# Sequence changes in a nanobody against a Methylobacteriaceae response regulatory domain-containing protein

Target sequence: MPRRQILVVEDNYLLLEMLTALCQRNGIAVVSVSSGEAAVAAIRQAGTAAGGAFALLLTDINLPGLIDGWSVAQAFRTLNPDRPVIYASTSGCNDRRAVPDSVFLAKPFRIQDVVDLATSMMRDPEADPPVLRAAI

Starting nanobody, numbered sequentially along the chain: QVQLVETGGGLVQPGGSLKLSCAASGSTSSIYLMGWYRQAPGKQRELVATMTRRGSTYSEDSVKGRFTISRDNAKNTVYLQMNSLKPEDTAVYYCNAILAFPDNGLYWGQGTQVTVSS

Computed backbone of the complex, before any changes:
């Protein structure tokens, strides 16, 4: 039973709560975490479950601990190679560590603009891998 | 860097139709999506419709079935076909584009006025 959900990684608790609430209000299933370590764990757990993979990653770049948003996105793309990635940052980003074909969203932003962007990006046909059944 | 130019706004009677155009120029190969927003007097800007580079579309419920986003890939132009127009559709309509890494950026056009009035 596939459920399209997004992963939101944000260490600012108030911003994370507001993003989560607005996503839910707009009918978007969301998993919210506040560290890179929690994000990688969620990615790995979802990547092994049928229909449980995330359709989109939204990640802050600067995260507490040893795993930053660059590393979260790389882990995400390893298991979800064609799915969209949004980086959020307070400064411009020219870092080559960004995964290919990713989008950068500069802070400050309107929360609704982030949700609108994610909604549009999740509807990309390549974000839902085709279900192939072995037919005899 | 992209530049966005909207055309096609104007005055139309209720029930009428308009087609807006947004032509993109500059670093257009990096465009991830283009979209239309609108802002009515005294209201916040709201999303109307978007189209991703791969052709996936989204439209807000208030305009579904009446507005259709489309594009001409060769011209880097998106269109908004607006049918069955209502007075509440009166707004300034803005085109936007989001560019993928490494070009990055969120870009807005100048806006075009749509007025639905008797």
């Amino acid at each position: 039973m596939p459920r399209r959900q997004i992963l939101v990684v944000e260490d600012n608790y108030l911003l994370l709560e507001m993003l989560t609430a607005l996503c839910q209000r707009n009918g978007i299933a969301v998993v919210s975490v506040s560290s890179g370590e929690a994000a990688v764990a969620a990615i790995r757990q979802a990547g092994t479950a049928a229909g449980g993979a995330f359709a989109l990653l939204l990640t802050d770049i600067n995260l507490p601990g040893l795993i930053d948003g660059w590393s979260v996105a790389q882990a995400f793309r390893t298991l979800n190679p064609d799915r969209p990635v949004i980086y959020a940052s307070t400064s411009g980003c020219n870092d080559r560590r960004a995964v290919p074909d990713s989008v950068f969203l500069a802070k400050p932003f309107r929360i609704q603009d982030v949700v609108d962007l994610a909604t549009s990006m999740m509807r990309d046909p390549e974000a839902d891998p085709p279900v192939l059944r072995a037919a005899i | 860097q992209v530049q966005l130019v909207e055309t096609g706004g104007g005055l139309v009677q209720p029930g009428g139709s308009l087609k807006l155009s947004c032509a993109a120029s500059g670093s257009t190969s990096s465009i991830y999506l283009m979209g239309w927003y609108r802002q009515a007097p005294g209201k916040q800007r709201e999303l109307v419709a978007t189209m991703t580079r791969r052709g996936s579309t989204y439209s807000e419920d208030s305009v579904k079935g009446r507005f259709t986003i489309s594009r001409d890939n060769a011209k880097n132009t998106v269109y908004l076909q607006m049918n069955s127009l209502k007075p509440e559709d009166t707004a300034v309509y803005y085109c936007n584009a989001i560019l993928a890494f490494p070009d990055n950026g969120l870009y807005w056009g100048q806006g075009t006025q749509v007025t639905v009035s008797s």

All structures and binding changes described here are computed predictions, not measurements.

## L33I

Binder Leu33, in CDR1, rests against Leu117 in a target helix. With isoleucine there, predicted affinity falls far behind that of the starting design, which remains the reference. The mutant cannot be placed reliably on the target. The two side chains are equally large and both hydrophobic, so shape probably matters: isoleucine branches closer to the backbone and may fit poorly.

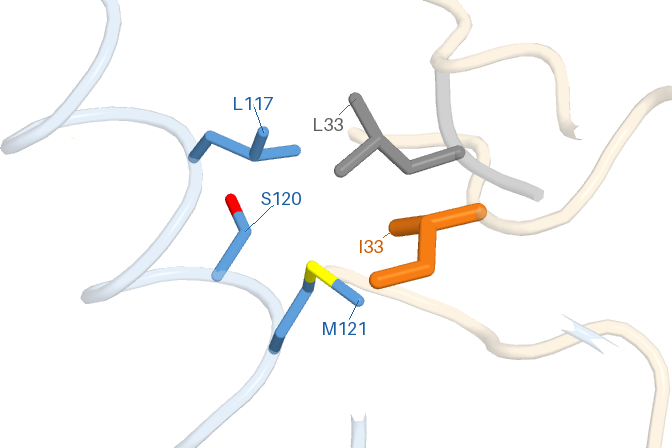
L33I with target Leu117, Ser120 and Met121, showing the old side chain in gray, the new one in orange and target residues in blue. In every panel, a dashed line is a polar contact in that particular model; the description keeps to bonds found in a majority of the models.

## S56R/I98V/F101N

In CDR2, Ser56 hydrogen-bonds to the backbone of target Arg123. In CDR3, Ile98 contacts target Val103 and Leu117, while Phe101 touches Asp95 and Ala98 and pairs its backbone with target Ser102.

Together the changes make the binder stickier in the prediction, and the mutant becomes the reference. Val98 keeps the same hydrophobic partners. Asn101 retains the backbone pairing and adds a hydrogen bond to target Ser102, which may offset Arg56 lying near the like-charged Arg123. No change can be credited individually.

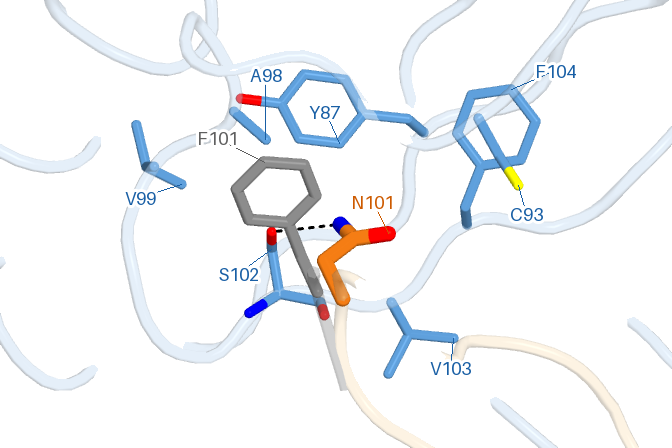
F101N with target residues including Ala98, Ser102 and Phe104.

## V98Y/L99W/N101H

These changes fall in CDR3, where Val98 meets target Val103 and Leu117, Leu99 grazes Val103, and Asn101 bonds to target Ser102. Predicted binding is severely impaired, and the reference stands. No dependable binding geometry emerges. The larger aromatic side chains may crowd the loop where it meets the target strand.

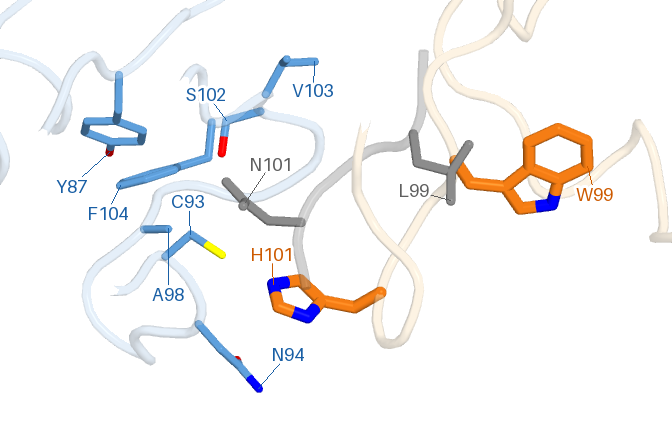
N101H and L99W laid onto the reference pose, near target Ser102, Val103 and Phe104.

## P102S

Binder Pro102, in CDR3, has no persistent partner on the target. Predicted binding improves with serine, and the change is carried forward.

Ser102 only brushes target Asn94 and Phe104, but the whole nanobody shifts. Framework Tyr37 gains a hydrogen bond to the backbone of target Asp116, Arg45 forms a salt bridge with that residue and escapes the like charge of Arg110, and Thr52 reaches Asp124. Binder Tyr32 leaves target Asp101 and Val103. Removing the rigid proline probably lets the loop relax and the framework seat better.

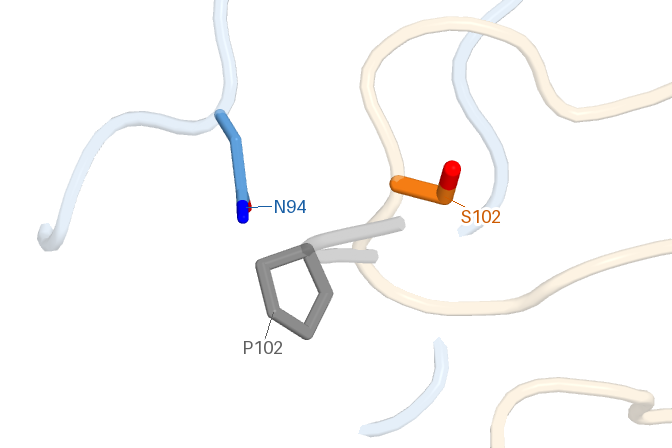
P102S beside target Asn94.

## A100L/D103P

In CDR3, Ala100 touches target Asp101 and Asp103 touches target Gly92. The double change enhances predicted affinity and gives the new reference.

Leu100 stays against target Asp101, and Pro103 lies against Cys93. Binder Tyr32, Leu33 and Thr52 lose their contacts with Met121, Ser120 and Asp124, respectively. A larger nonpolar surface or a loop stiffened at a suitable point could explain the gain, though the contacts alone do not.

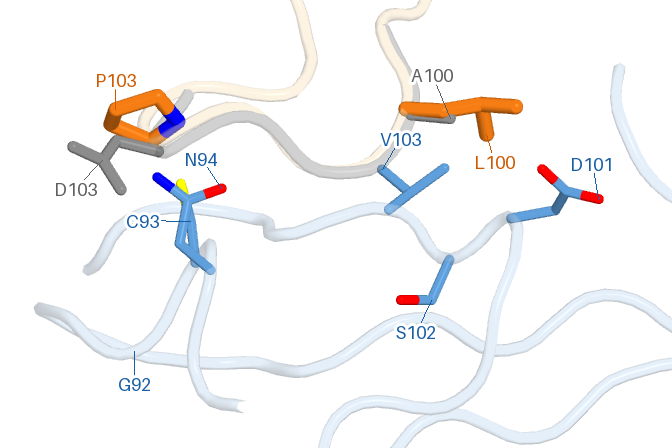
D103P and A100L with target residues including Gly92, Cys93 and Asp101.

## R56T/N101F

Binder Arg56 now lies against target Glu126, and Asn101 hydrogen-bonds to target Ser102 and the backbone of Asp101. The mutant's predicted affinity comes out far behind the reference, and it is set aside.

Thr56 only skims target Asp124. Phe101 touches Asp95 but makes none of the asparagine's hydrogen bonds, and binder Pro103 leaves Cys93. Binder Gln44 and Asn104 gain bonds to Arg25 and Ala106, apparently too little to replace the polar anchor at the strand.

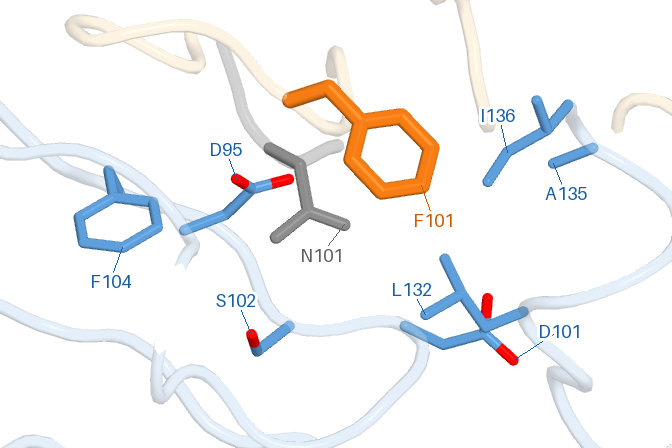
N101F with target residues including Asp95, Asp101 and Ser102.

## N101T/S102F

Binder Asn101 holds target Asp101 and Ser102, while binder Ser102 lightly touches Cys93 and Phe104. These changes leave the binder much less sticky in the prediction, and neither is kept.

Phe102 gains contact with target Cys93, Asn94 and Phe104, but Thr101 merely grazes Phe104, and framework Gln44 loses Gln112. Although polar, threonine does not reproduce the asparagine's bonds, which suggests that side-chain geometry matters at 101.

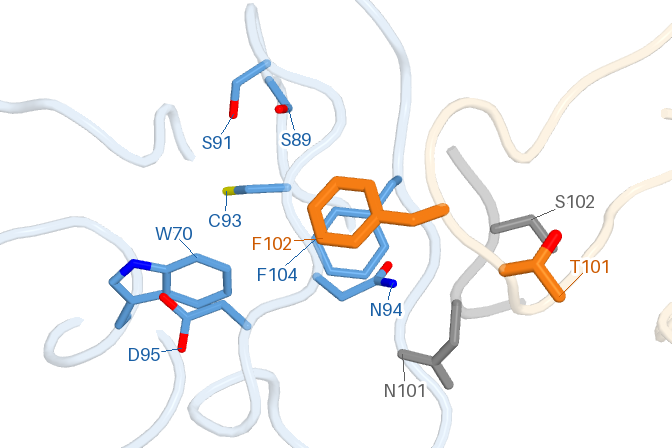
S102F and N101T with target residues including Cys93, Asn94 and Phe104.

## T57L

Binder Thr57, in CDR2, makes only glancing contact with target Pro125. Predicted binding is essentially unchanged, and threonine is retained. Leu57 finds no lasting partner, so this position probably contributes little to the interface.

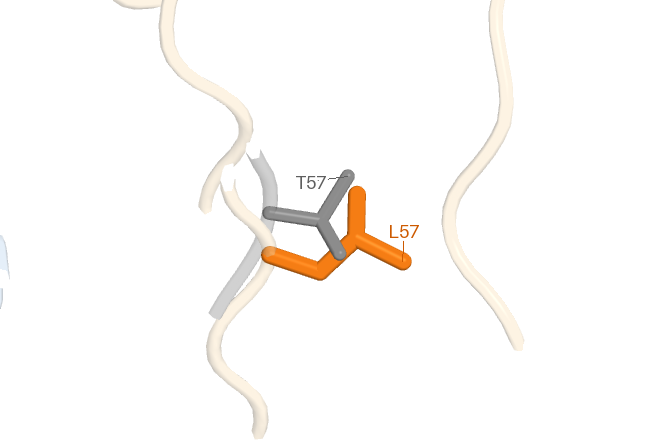
T57L, with no target residue close enough to be drawn.

## L100I/N101F

Binder Leu100 rests on target Asp101, next to the hydrogen bonds that Asn101 makes at the start of the strand. Predicted binding worsens sharply, and the reference is unchanged.

Ile100 preserves the leucine's contact, whereas Phe101 hardly reaches target Ser102. Binder Leu33 and Asn104 pick up Ser120 and Ala106. As in R56T/N101F, the lost bonds at 101 are the likelier cause.

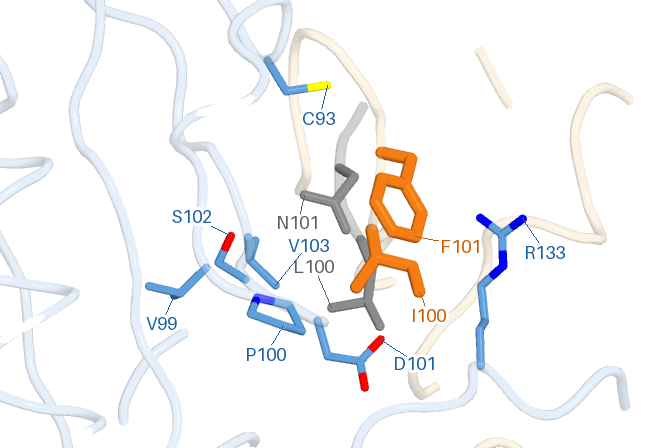
N101F and L100I with target residues including Asp101, Ser102 and Val103.

## L100D/G105I

Binder Leu100 contacts target Asp101, and Gly105, also in CDR3, pairs its backbone with Phe104 in the target strand. The changes greatly reduce predicted affinity and are discarded.

The nanobody shifts, and Asp100 takes over the pairing with Phe104, while Ile105 presses against target Phe104, Leu105 and Leu117. CDR1 gains contacts, but framework Tyr37 and Gln44 lose Asp116 and Gln112. A side chain at 105 may push the loop out of register, and an acid at 100 may be repelled by target Asp101.

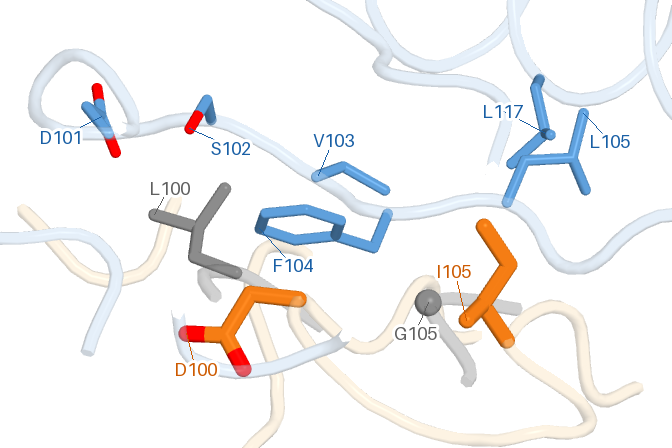
G105I and L100D with target residues including Asp101, Phe104, Leu105 and Leu117.

## L33Y/R56M/N101G

Binder Leu33 now just reaches target Ser120, Arg56 touches Glu126, and Asn101 bonds to Asp101 and Ser102. Predicted affinity lands far below that of the reference, which is kept.

Tyr33 hydrogen-bonds to target Asp124, Met56 keeps the Glu126 contact, and binder Arg54 gains a salt bridge to Glu126. Gly101, however, holds nothing consistently, and Pro103 leaves Cys93. Gains along the helix seem unable to make up for a loosened CDR3.

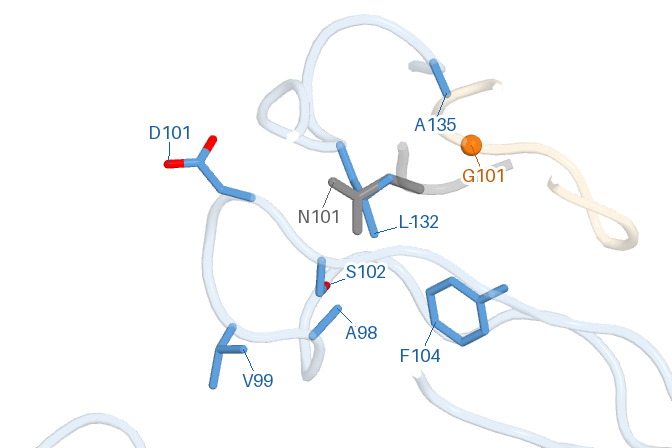
N101G with target residues including Asp101, Ser102 and Phe104.

## R54K/G105D

Binder Arg54, in CDR2, has no stable target contact in the reference, and Gly105 pairs with target Phe104. The mutant is predicted to be far less sticky and is dropped. It has no well-defined position on the target. Lysine preserves the charge at 54, so suspicion falls on Asp105, which would bring a charge toward a hydrophobic part of the strand.

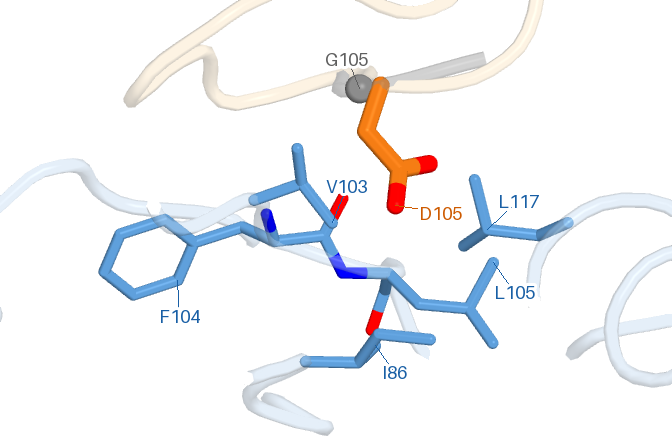
G105D with target residues including Val103, Phe104, Leu105 and Leu117.

## R56I/N101D

Binder Arg56 lies against target Glu126, and Asn101 bonds to target Asp101 and Ser102. Predicted binding is improved, and this mutant becomes the reference.

Ile56 covers both Pro125 and Glu126 at the helix end. Binder Asp101 accepts hydrogen bonds from the backbone of target Asp101 and Ser102 and keeps the strand pairing, despite the nearby like charge. Tyr32 and Leu33 regain target Met121 and Ser120. Aspartate has nearly the shape of asparagine, which probably preserves the anchor, but either change could supply the gain.

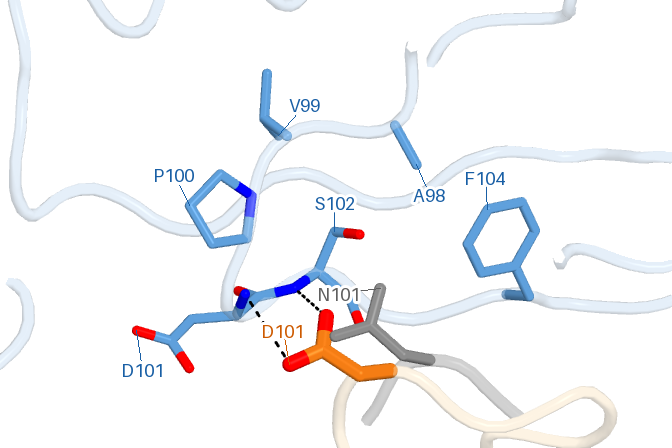
N101D with target residues including Pro100, Asp101 and Ser102.

## R54G/S102Q/G105N

Binder Arg54 now contacts target Glu126, Ser102 brushes Cys93 and Phe104, and Gly105 pairs with Phe104. Predicted binding deteriorates greatly, so the reference stays. With no reliable complex to inspect, the cause is uncertain, although losing glycine at 105 again coincides with a large drop.

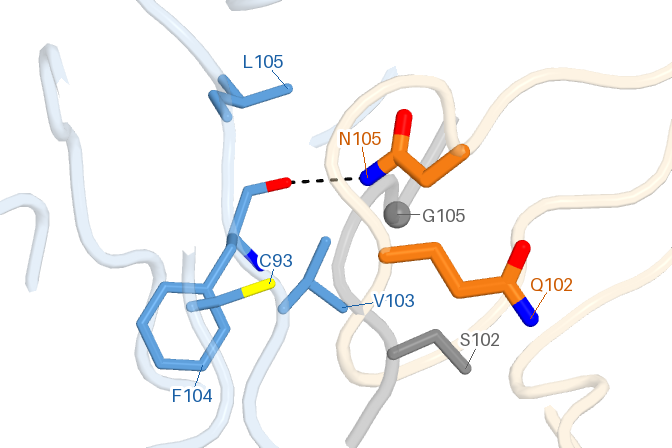
G105N and S102Q with target Cys93, Val103, Phe104 and Leu105.

## I56V/G105I

Binder Ile56 covers target Pro125 and Glu126, while Gly105 lies along the strand at Phe104. This pair strongly reduces predicted affinity and is not adopted. The binder's placement becomes uncertain. Valine only trims a methyl group at 56, so the added bulk at 105 is the more plausible cause.

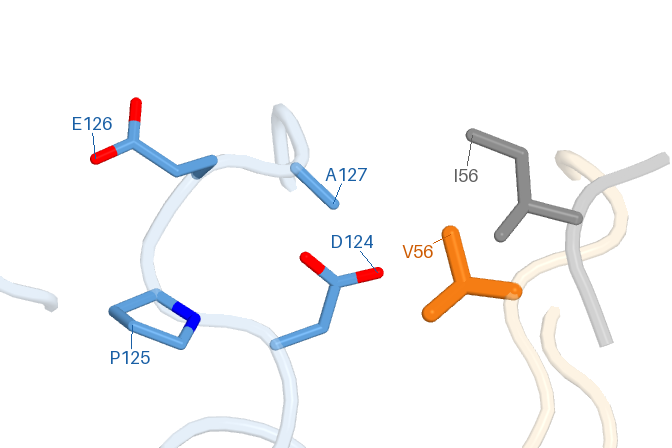
I56V with target Asp124, Pro125, Glu126 and Ala127.

## Y32G/Y58R/G105V

Binder Tyr32, in CDR1, touches target Met121 and hydrogen-bonds to Asp124. Tyr58, in CDR2, lies against and bonds to Arg123, and Gly105 pairs with Phe104.

Predicted affinity trails the reference by a wide margin, and the changes are rejected. No credible pose is found. Each change could contribute: Gly32 removes a contacting ring, Arg58 would face a like charge, and Val105 may obstruct the strand pairing.

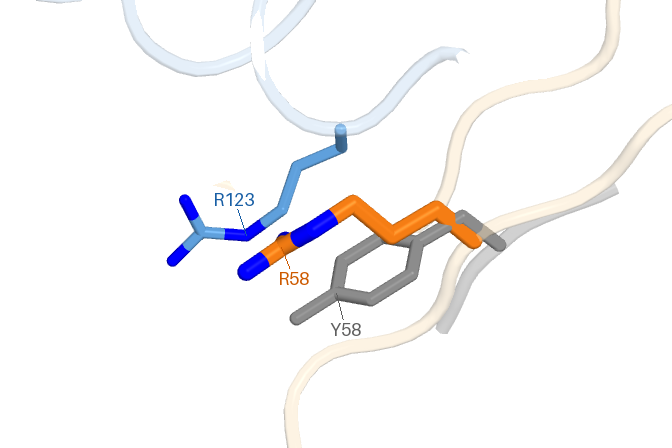
Y58R laid onto the reference pose, beside target Arg123.

## The final design

The best design is the R56I/N101D mutant, which differs from the start by S56I/I98V/A100L/F101D/P102S/D103P. Its interface is modelled with confidence, and its predicted binding is far better than that of the starting nanobody.

Final sequence: QVQLVETGGGLVQPGGSLKLSCAASGSTSSIYLMGWYRQAPGKQRELVATMTRRGITYSEDSVKGRFTISRDNAKNTVYLQMNSLKPEDTAVYYCNAVLLDSPNGLYWGQGTQVTVSS

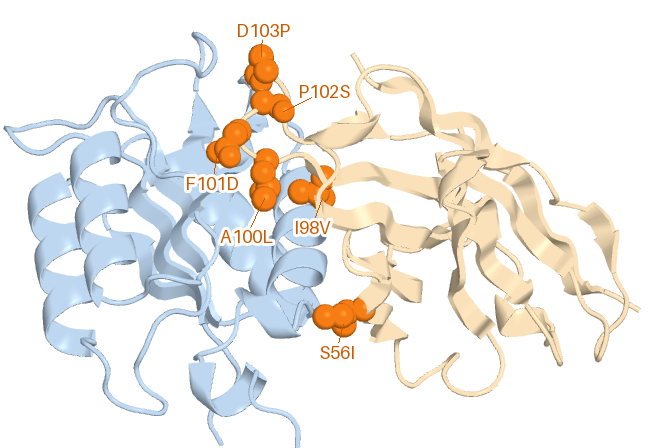
The final complex, with the target in pale blue, the binder in pale orange and side chains that differ from the start as orange spheres.

## What the predictions favor

The predictions favor a CDR3 that pairs with the target strand at Ser102 and Phe104. Binder position 101 does best with aspartate or asparagine, short side chains that hydrogen-bond there, and 105 with glycine. Every mutant that replaces this glycine, or exchanges Asn101 for anything but aspartate, is predicted to bind far worse, although all carry other changes too. Serine is preferred to proline at 102, and nonpolar Val98, Leu100 and Pro103 meet target Leu117, Asp101 and Cys93.

Along the target helix, the framework supplies polar and charged partners: Arg45 for Asp113 and Asp116, Tyr37 and Trp108 for the same acidic patch, Gln44 for Gln112, and Glu60 for Arg123. These binder positions are not varied, so their importance is inferred from contacts. Toward the helix end, the best design places Tyr32 at target Met121 and Asp124, Tyr58 at Arg123, and hydrophobic Ile56 over Pro125 and Glu126.

The predictions disfavor isoleucine in place of Leu33, clustered aromatic bulk at 98, 99 and 101, and new contacts gained at the cost of the strand hydrogen bonds.